Side-chain changes in a minibinder against a nuclear transport factor 2 family protein

The target is a nuclear transport factor 2 family protein with the sequence MPQTITQTVTDYVHAMAYADEGLMRDVFDPRASIVGTFEGEIEWLSLEDFVDQMRKSERGLPDHDPAFEIMGIDKEGDSASVKLTTRFDGMDFYEYLSLLERDGSWSIVHKLYHIKP

The starting minibinder has the sequence GFKERALEQGEIPNVPAAFYVHGQMRRRLRRLGYPEPEAVRVSRAFVREYKAVRARVGPERALDVMEAILRDERRIRAFARRVLQ

Predicted complex (target, then binder):
């Protein structure tokens, strides 16, 4: 089935929450970057860096569905951006995802994040 | 480091590890009974320590230093005391 933008974002959040490498690779373009400031320095990750850190997290399964909220989707043709809030490892995030549609499915090509104080 | 043997073998560049060291410290502090707000506060400070160590000794040795602390409950508690004072 073609992935909708909402389904791609939901799958991304679940991949993060459960440290699911396969699902994470399914929702991200392999050329994607993940960028934000963490404790005073810019972190600029390839997808491989991102997956490697996620794998090392050894996250347990949550007691409930992972907490997130899509705050907005701005779609134009085969391009979209999504703003959402998430919570991982005791930190709250604003996240800005850029997505492209290819062959009826949406993939994340860039994640920009801001860690709330 | 990174449970991945690649760093030990020298075949893959060191991967940025800030989220990894944060998560590892937070989980250890939680297991030791620190409330979540304290665990997160200490773990964010631990990321700052990692970055300071990385600036001095490079990314591979810095991760070794941080992992040595993570294996030692006394050093975890000492670090937490310094942050939470």
């Amino acid at each position: 089935m073609p992935q909708t933008i909402t389904q791609t974002v939901t799958d991304y959040v679940h991949a993060m929450a459960y440290a699911d490498e396969g699902l994470m690779r399914d929702v991200f373009d392999p050329r994607a970057s993940i960028v934000g400031t963490f404790e005073g320095e810019i972190e600029w990750l390839s997808l491989e860096d991102f997956v490697d850190q996620m794998r090392k997290s050894e996250r347990g399964l949550p007691d409930h569905d992972p907490a997130f909220e899509i705050m907005g989707i701005d779609k134009e043709g085969d391009s979209a951006s999504v703003k959402l809030t998430t919570r991982f490892d005791g930190m709250d995030f604003y996240e800005y995802l850029s997505l492209l549609e290819r062959d009826g499915s949406w993939s994340i090509v860039h994640k920009l994040y801001h860690i709330k104080p | 480091g990174f449970k991945e043997r690649a760093l030990e073998q020298g075949e893959i560049p060191n991967v940025p590890a800030a989220f990894y060291v944060h998560g590892q410290m937070r989980r250890r502090l939680r297991r030791l009974g620190y409330p979540e707000p304290e665990a997160v506060r200490v773990s964010r400070a631990f990321v700052r320590e990692y970055k300071a160590v990385r600036a001095r000794v490079g990314p591979e040795r810095a991760l070794d230093v941080m992992e040595a602390i993570l294996r030692d409950e006394r050093r975890i508690r000492a670090f937490a005391r310094r942050v939470l004072q």

All structures and outcomes here are computational predictions, and none comes from an assay.

The verdict on the first variant, R to E at position 27 in binder helix 2, is essentially unchanged predicted binding. Arginine forms a salt bridge with target D89 and a hydrogen bond to the S57 backbone. Glutamate instead touches target R59 and bonds to the G60 backbone, while binder Q24 takes over at S57. The new contacts may offset the lost ones, and the starting design remains the parent sequence.

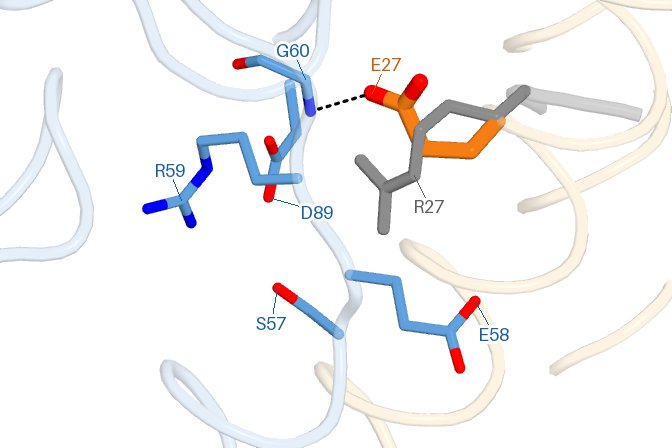
R to E at position 27 near target S57, R59, G60 and D89, with the old side chain gray, the new one orange and target residues blue. These views use one predicted model apiece and draw its polar contacts as dashes; the discussion ignores those that don't recur across predictions.

Changing R to Y at position 44, in helix 3, pushes predicted binding downward. Arginine pairs with target E39 and donates a hydrogen bond to the K116 backbone. Tyrosine lacks the charge and flexibility that probably suit this spot, but its placement is too uncertain to assign contacts. Arginine stays.

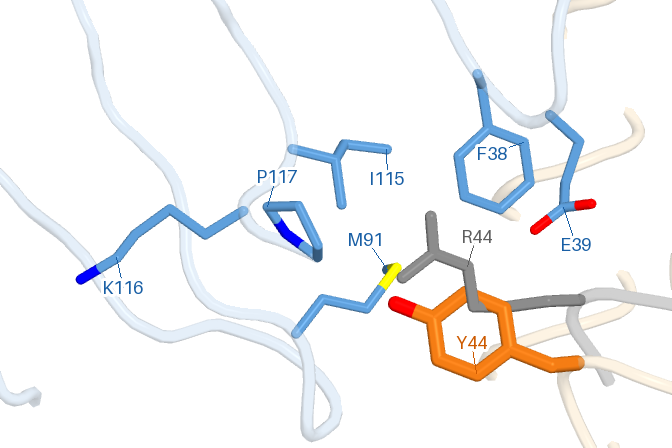
R to Y at position 44, with target E39, M91 and K116.

Set against the parent sequence, K to L at position 3 is a predicted regression. Neither side chain in this part of helix 1 keeps a steady hold on the target, and binder R27 even gains a contact with target E58. The contacts do not explain the loss, and lysine is retained.

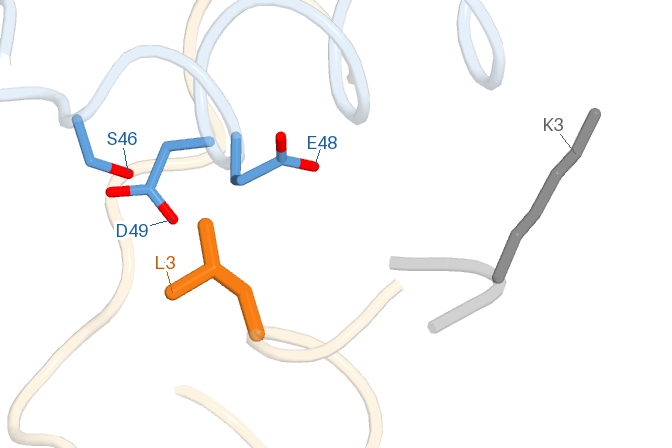
K to L at position 3, with target S46, E48 and D49 and the old binder laid onto the new pose.

With P to S at position 13, P to A at position 16 and A to L at position 18 applied together, predicted binding is greatly enhanced. In the loop before helix 2, serine hydrogen-bonds to target Q53, where proline had no stable partner. Within the helix, position 16 moves from target L45 and D49 to Q53, and leucine at 18 extends alanine's contact with F38 to include E41. The pose shifts, bringing binder V15 against target E41 and E43, while binder R44 loses its salt bridge to E39. Fuller coverage of the target's strands may help, although no single change can be credited. This variant becomes the parent sequence.

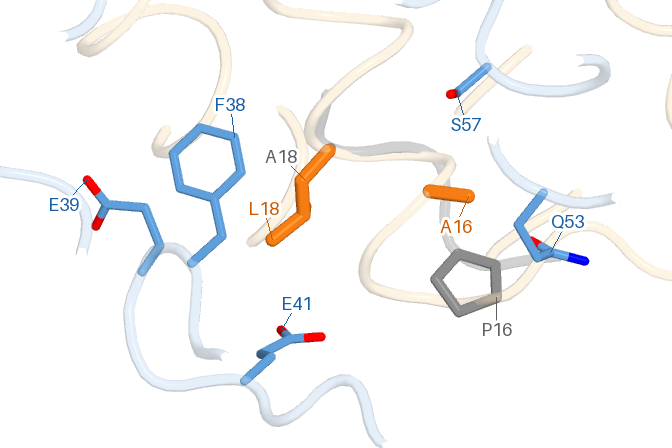
P to A at position 16 and A to L at position 18, with target F38, E41 and Q53 and the old binder laid onto the new pose.

With Q to H at position 9, R to S at position 26 and R to W at position 27 introduced, the computed affinity falls sharply. Position 9, in helix 1, loses a marginal contact with target K56. Both arginines give up salt bridges to target D89; serine keeps a hydrogen bond there, and tryptophan finds no lasting partner. Since R27 was replaceable earlier, losing R26 or both charges is a plausible cause, but the effects cannot be separated. None of the changes is kept.

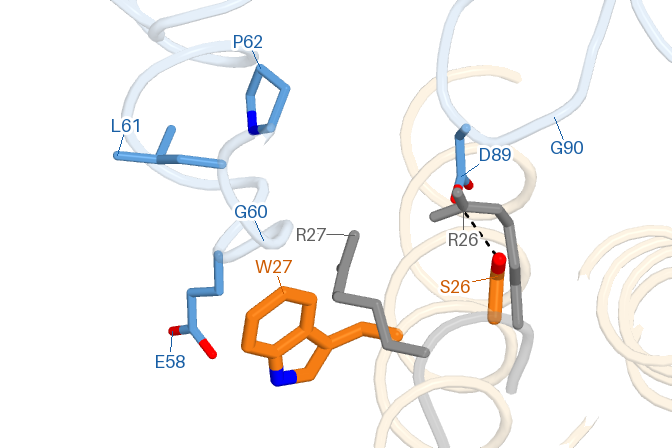
R to S at position 26 and R to W at position 27, with target E58, D89 and G90.

The verdict on E to T at position 36, in helix 3, is reduced predicted binding. Glutamate only grazes target R87 and G90, threonine loses even that, and binder F19 parts from target Y113. A negative charge near R87 may be worth more than so faint a contact suggests. Glutamate stays.

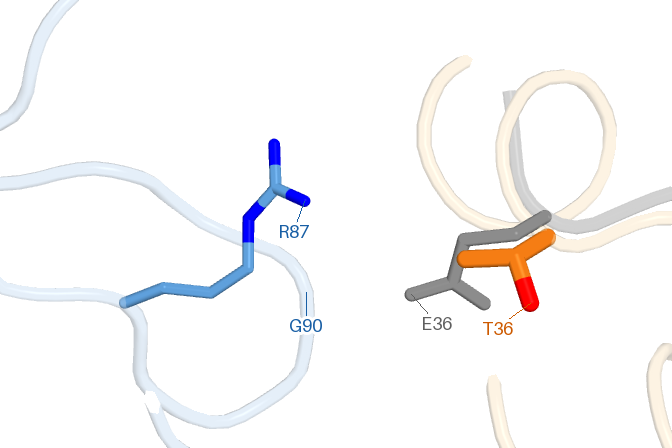
E to T at position 36, with target R87 and G90.

Changing H to F at position 22, in helix 2, pushes predicted binding far downward. Histidine rests against target F38 and M91 while hydrogen-bonding to the D89 backbone. Phenylalanine, which has no polar ring atoms, keeps only M91, and binder R27 also loses its salt bridge to D89. The site seems to need more than an aromatic ring, and histidine is retained.

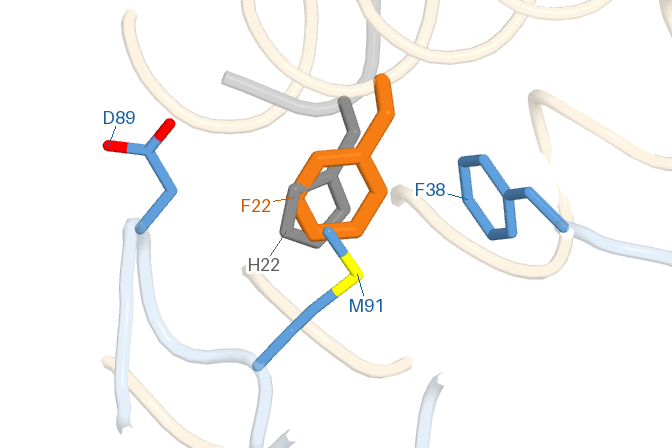
H to F at position 22, with target F38, D89 and M91.

Relative to the parent sequence, F to R at position 2 makes no appreciable predicted difference. Neither residue engages the target from this end of helix 1, which probably explains the tolerance. A few contacts appear elsewhere, including binder I12 with target S57, but the change is not carried forward.

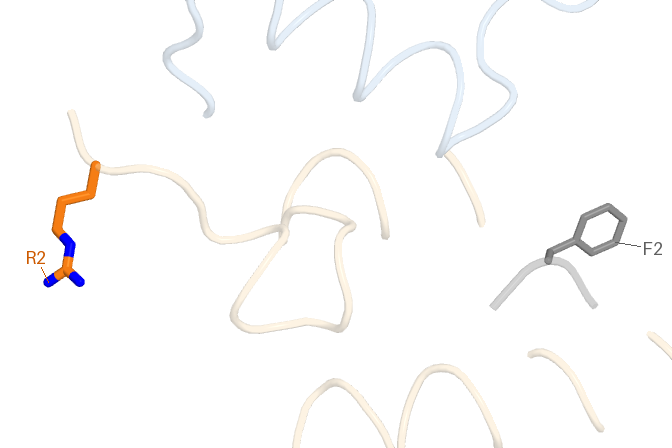
F to R at position 2, with the old binder laid onto the new pose and no target residue close enough to draw.

With F to E at position 19 applied, predicted binding is severely reduced. From helix 2, phenylalanine contacts target R59 and a largely hydrophobic cluster of F38, M91, F93, Y113 and I115. The glutamate variant cannot be placed reliably. Burying a carboxylate among these side chains would be costly, which suggests that F19 anchors the interface. It remains in place.

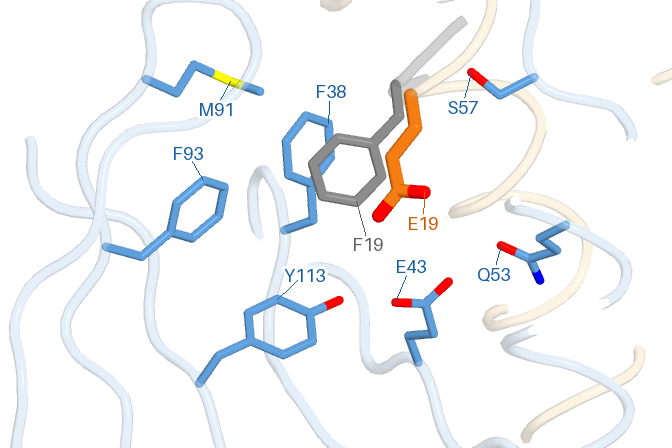
F to E at position 19, with target F38, M91, F93 and Y113.

With H to K at position 22 introduced, the modelled affinity drops steeply. Like phenylalanine, lysine keeps target M91 but loses F38 and the bond to the D89 backbone. Binder V40, R44 and R48 also shed contacts. Together, the two replacements suggest that the site needs a flat ring and a hydrogen-bonding group in one side chain, so histidine stays.

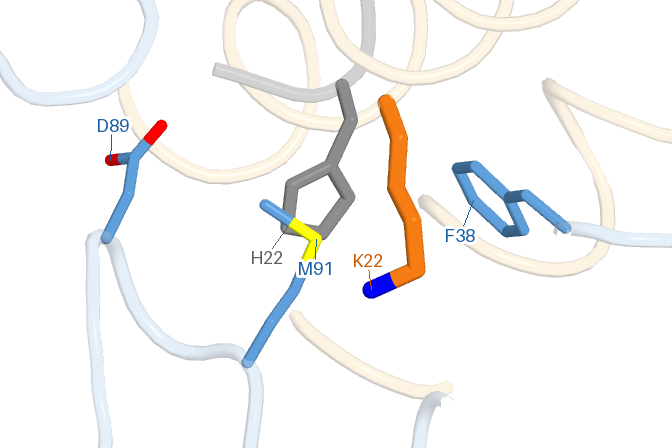
H to K at position 22, with target F38, D89 and M91.

The verdict on Y to L at position 20, in helix 2, is improved predicted binding. Tyrosine lies against target S57, whereas leucine touches both S57 and E58, and binder R27 gains a salt bridge to E58. The smaller side chain may let this target loop settle closer. Leucine enters the parent sequence.

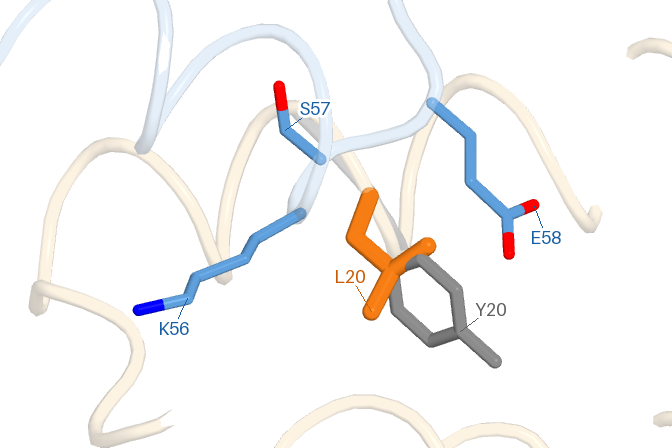
Y to L at position 20, with target K56, S57 and E58.

Changing Q to L at position 9 pushes predicted binding upward. Glutamine has no steady partner here, while leucine lies against Q53 and K56 on a target helix, probably using the nonpolar stretches of their side chains. Binder R5 now bonds to the K56 backbone, and binder I12 moves from K56 to D49. Closer engagement of helix 1 apparently outweighs the loss of the bonds from binder S13 to Q53. This variant is the new parent sequence.

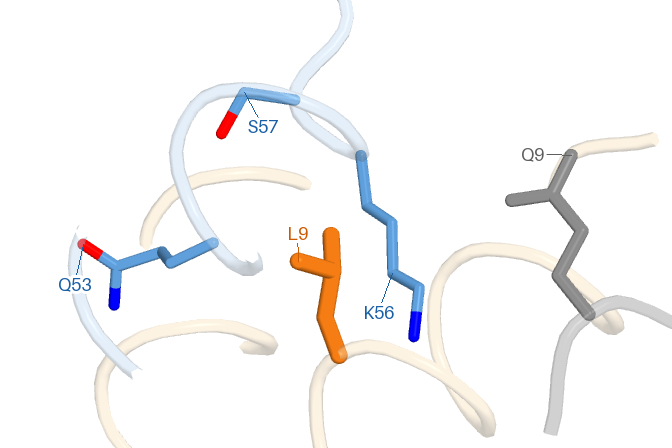
Q to L at position 9, with target Q53, K56 and S57 and the old binder laid onto the new pose.

Compared with that parent sequence, S to N at position 13 is a predicted step back. Serine now hydrogen-bonds to target E43, and asparagine keeps that bond while adding contacts with Q53 and L45. However, binder N14 loses its bond to target E41, and binder V15 leaves F38. The larger residue may displace its neighbors, and serine is kept.

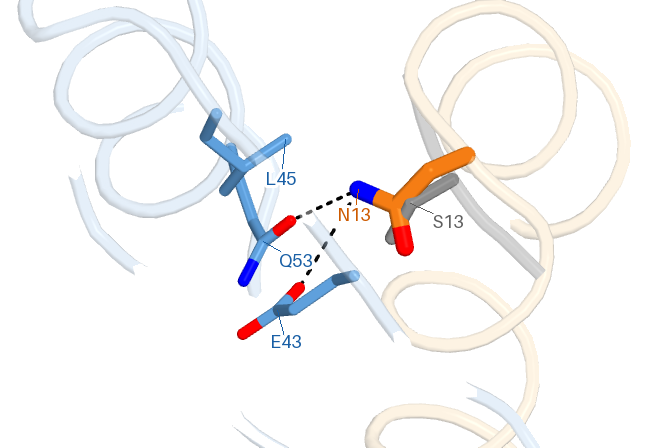
S to N at position 13, with target E43, L45 and Q53.

With S to P at position 13 applied, restoring the original residue, binding is expected to weaken. Proline cannot donate a hydrogen bond to target E43. Binder R5 trades target K56 for E58, and binder I12 loses D49. Both replacements are consistent with a loop that favors a small hydrogen-bond donor, and serine remains.

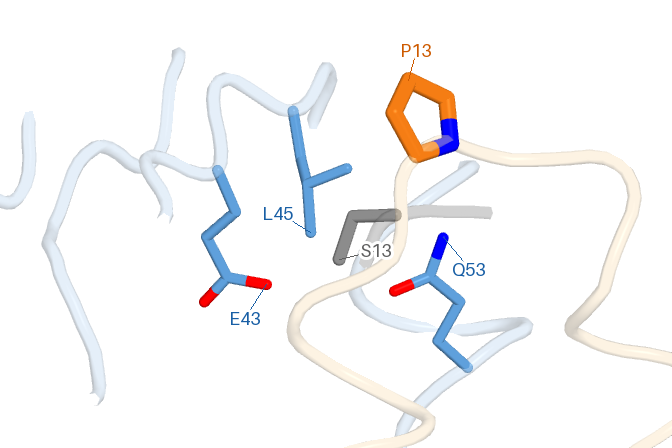
S to P at position 13, with target E43, L45 and Q53.

With R to Q at position 26, E to Q at position 36 and R to Y at position 54 introduced, the predicted affinity falls. Each change removes a salt bridge, to target D89, R87 and E41 respectively. Q26 still bonds to the D89 backbone and Q36 touches G90, while Y54, in helix 3, has no consistent contact. Weaker charge pairing is the likely cause, though its share at each position is unknown. The variant is set aside.

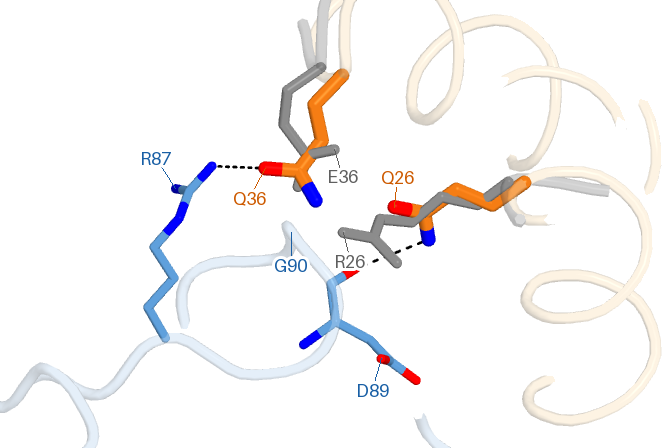
R to Q at position 26 and E to Q at position 36, with target R87, D89 and G90.

The verdict on L to R at position 9 is weaker predicted binding. Leucine's contacts with target Q53 and K56 give way to a positive charge close to target R55. Binder E11 and S13 gain backbone hydrogen bonds to Q53, but binder R5 loses K56 and I12 loses D49. Repulsion and lost nonpolar contact probably both contribute, so leucine stays.

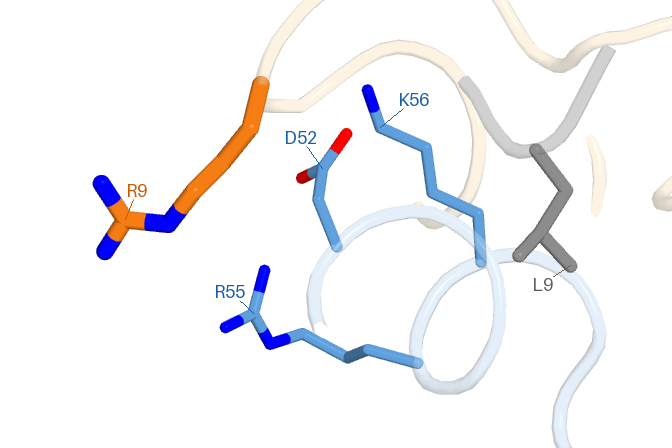
L to R at position 9, with target D52, R55 and K56 and the old binder laid onto the new pose.

The best design overall carries L9, S13, A16, L18 and L20. Its interface is modelled with confidence, and it is predicted to bind far better than the starting design. Its sequence is GFKERALELGEISNVAALFLVHGQMRRRLRRLGYPEPEAVRVSRAFVREYKAVRARVGPERALDVMEAILRDERRIRAFARRVLQ

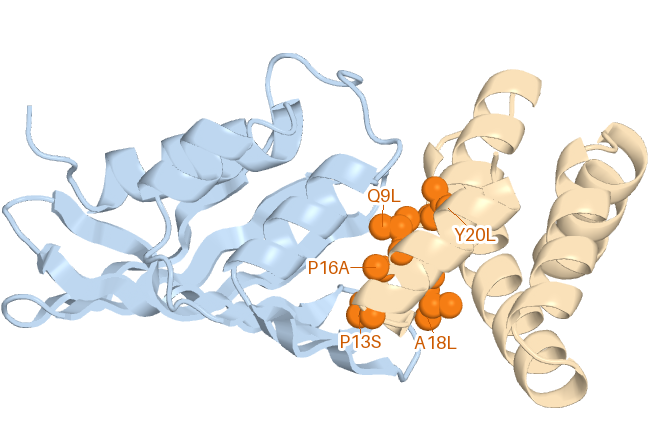
The final complex, with the target pale blue, the binder pale orange and side chains that differ from the start as orange spheres.

The predictions favor an interface centered on binder helix 2, with phenylalanine at 19 in the target's hydrophobic cluster and histidine at 22 spanning target F38, M91 and the D89 backbone. Around this core, they favor leucine at 9 against target Q53 and K56, leucine at 20 beside E58, and serine at 13 by E43. Alanine at 16 and leucine at 18 are supported only as part of a combined change. At the edges, they favor arginine at 44 near target E39 and glutamate at 36 near R87, with less direct support for arginines at 26 and 54 facing D89 and E41. Positions 2 and 27 each tolerate the one replacement tested alone. The changes to avoid are a negative charge at 19, a positive charge at 9, replacements at 22 that give up either the ring or the hydrogen bond, asparagine or proline at 13, and the removal of several salt bridges at once.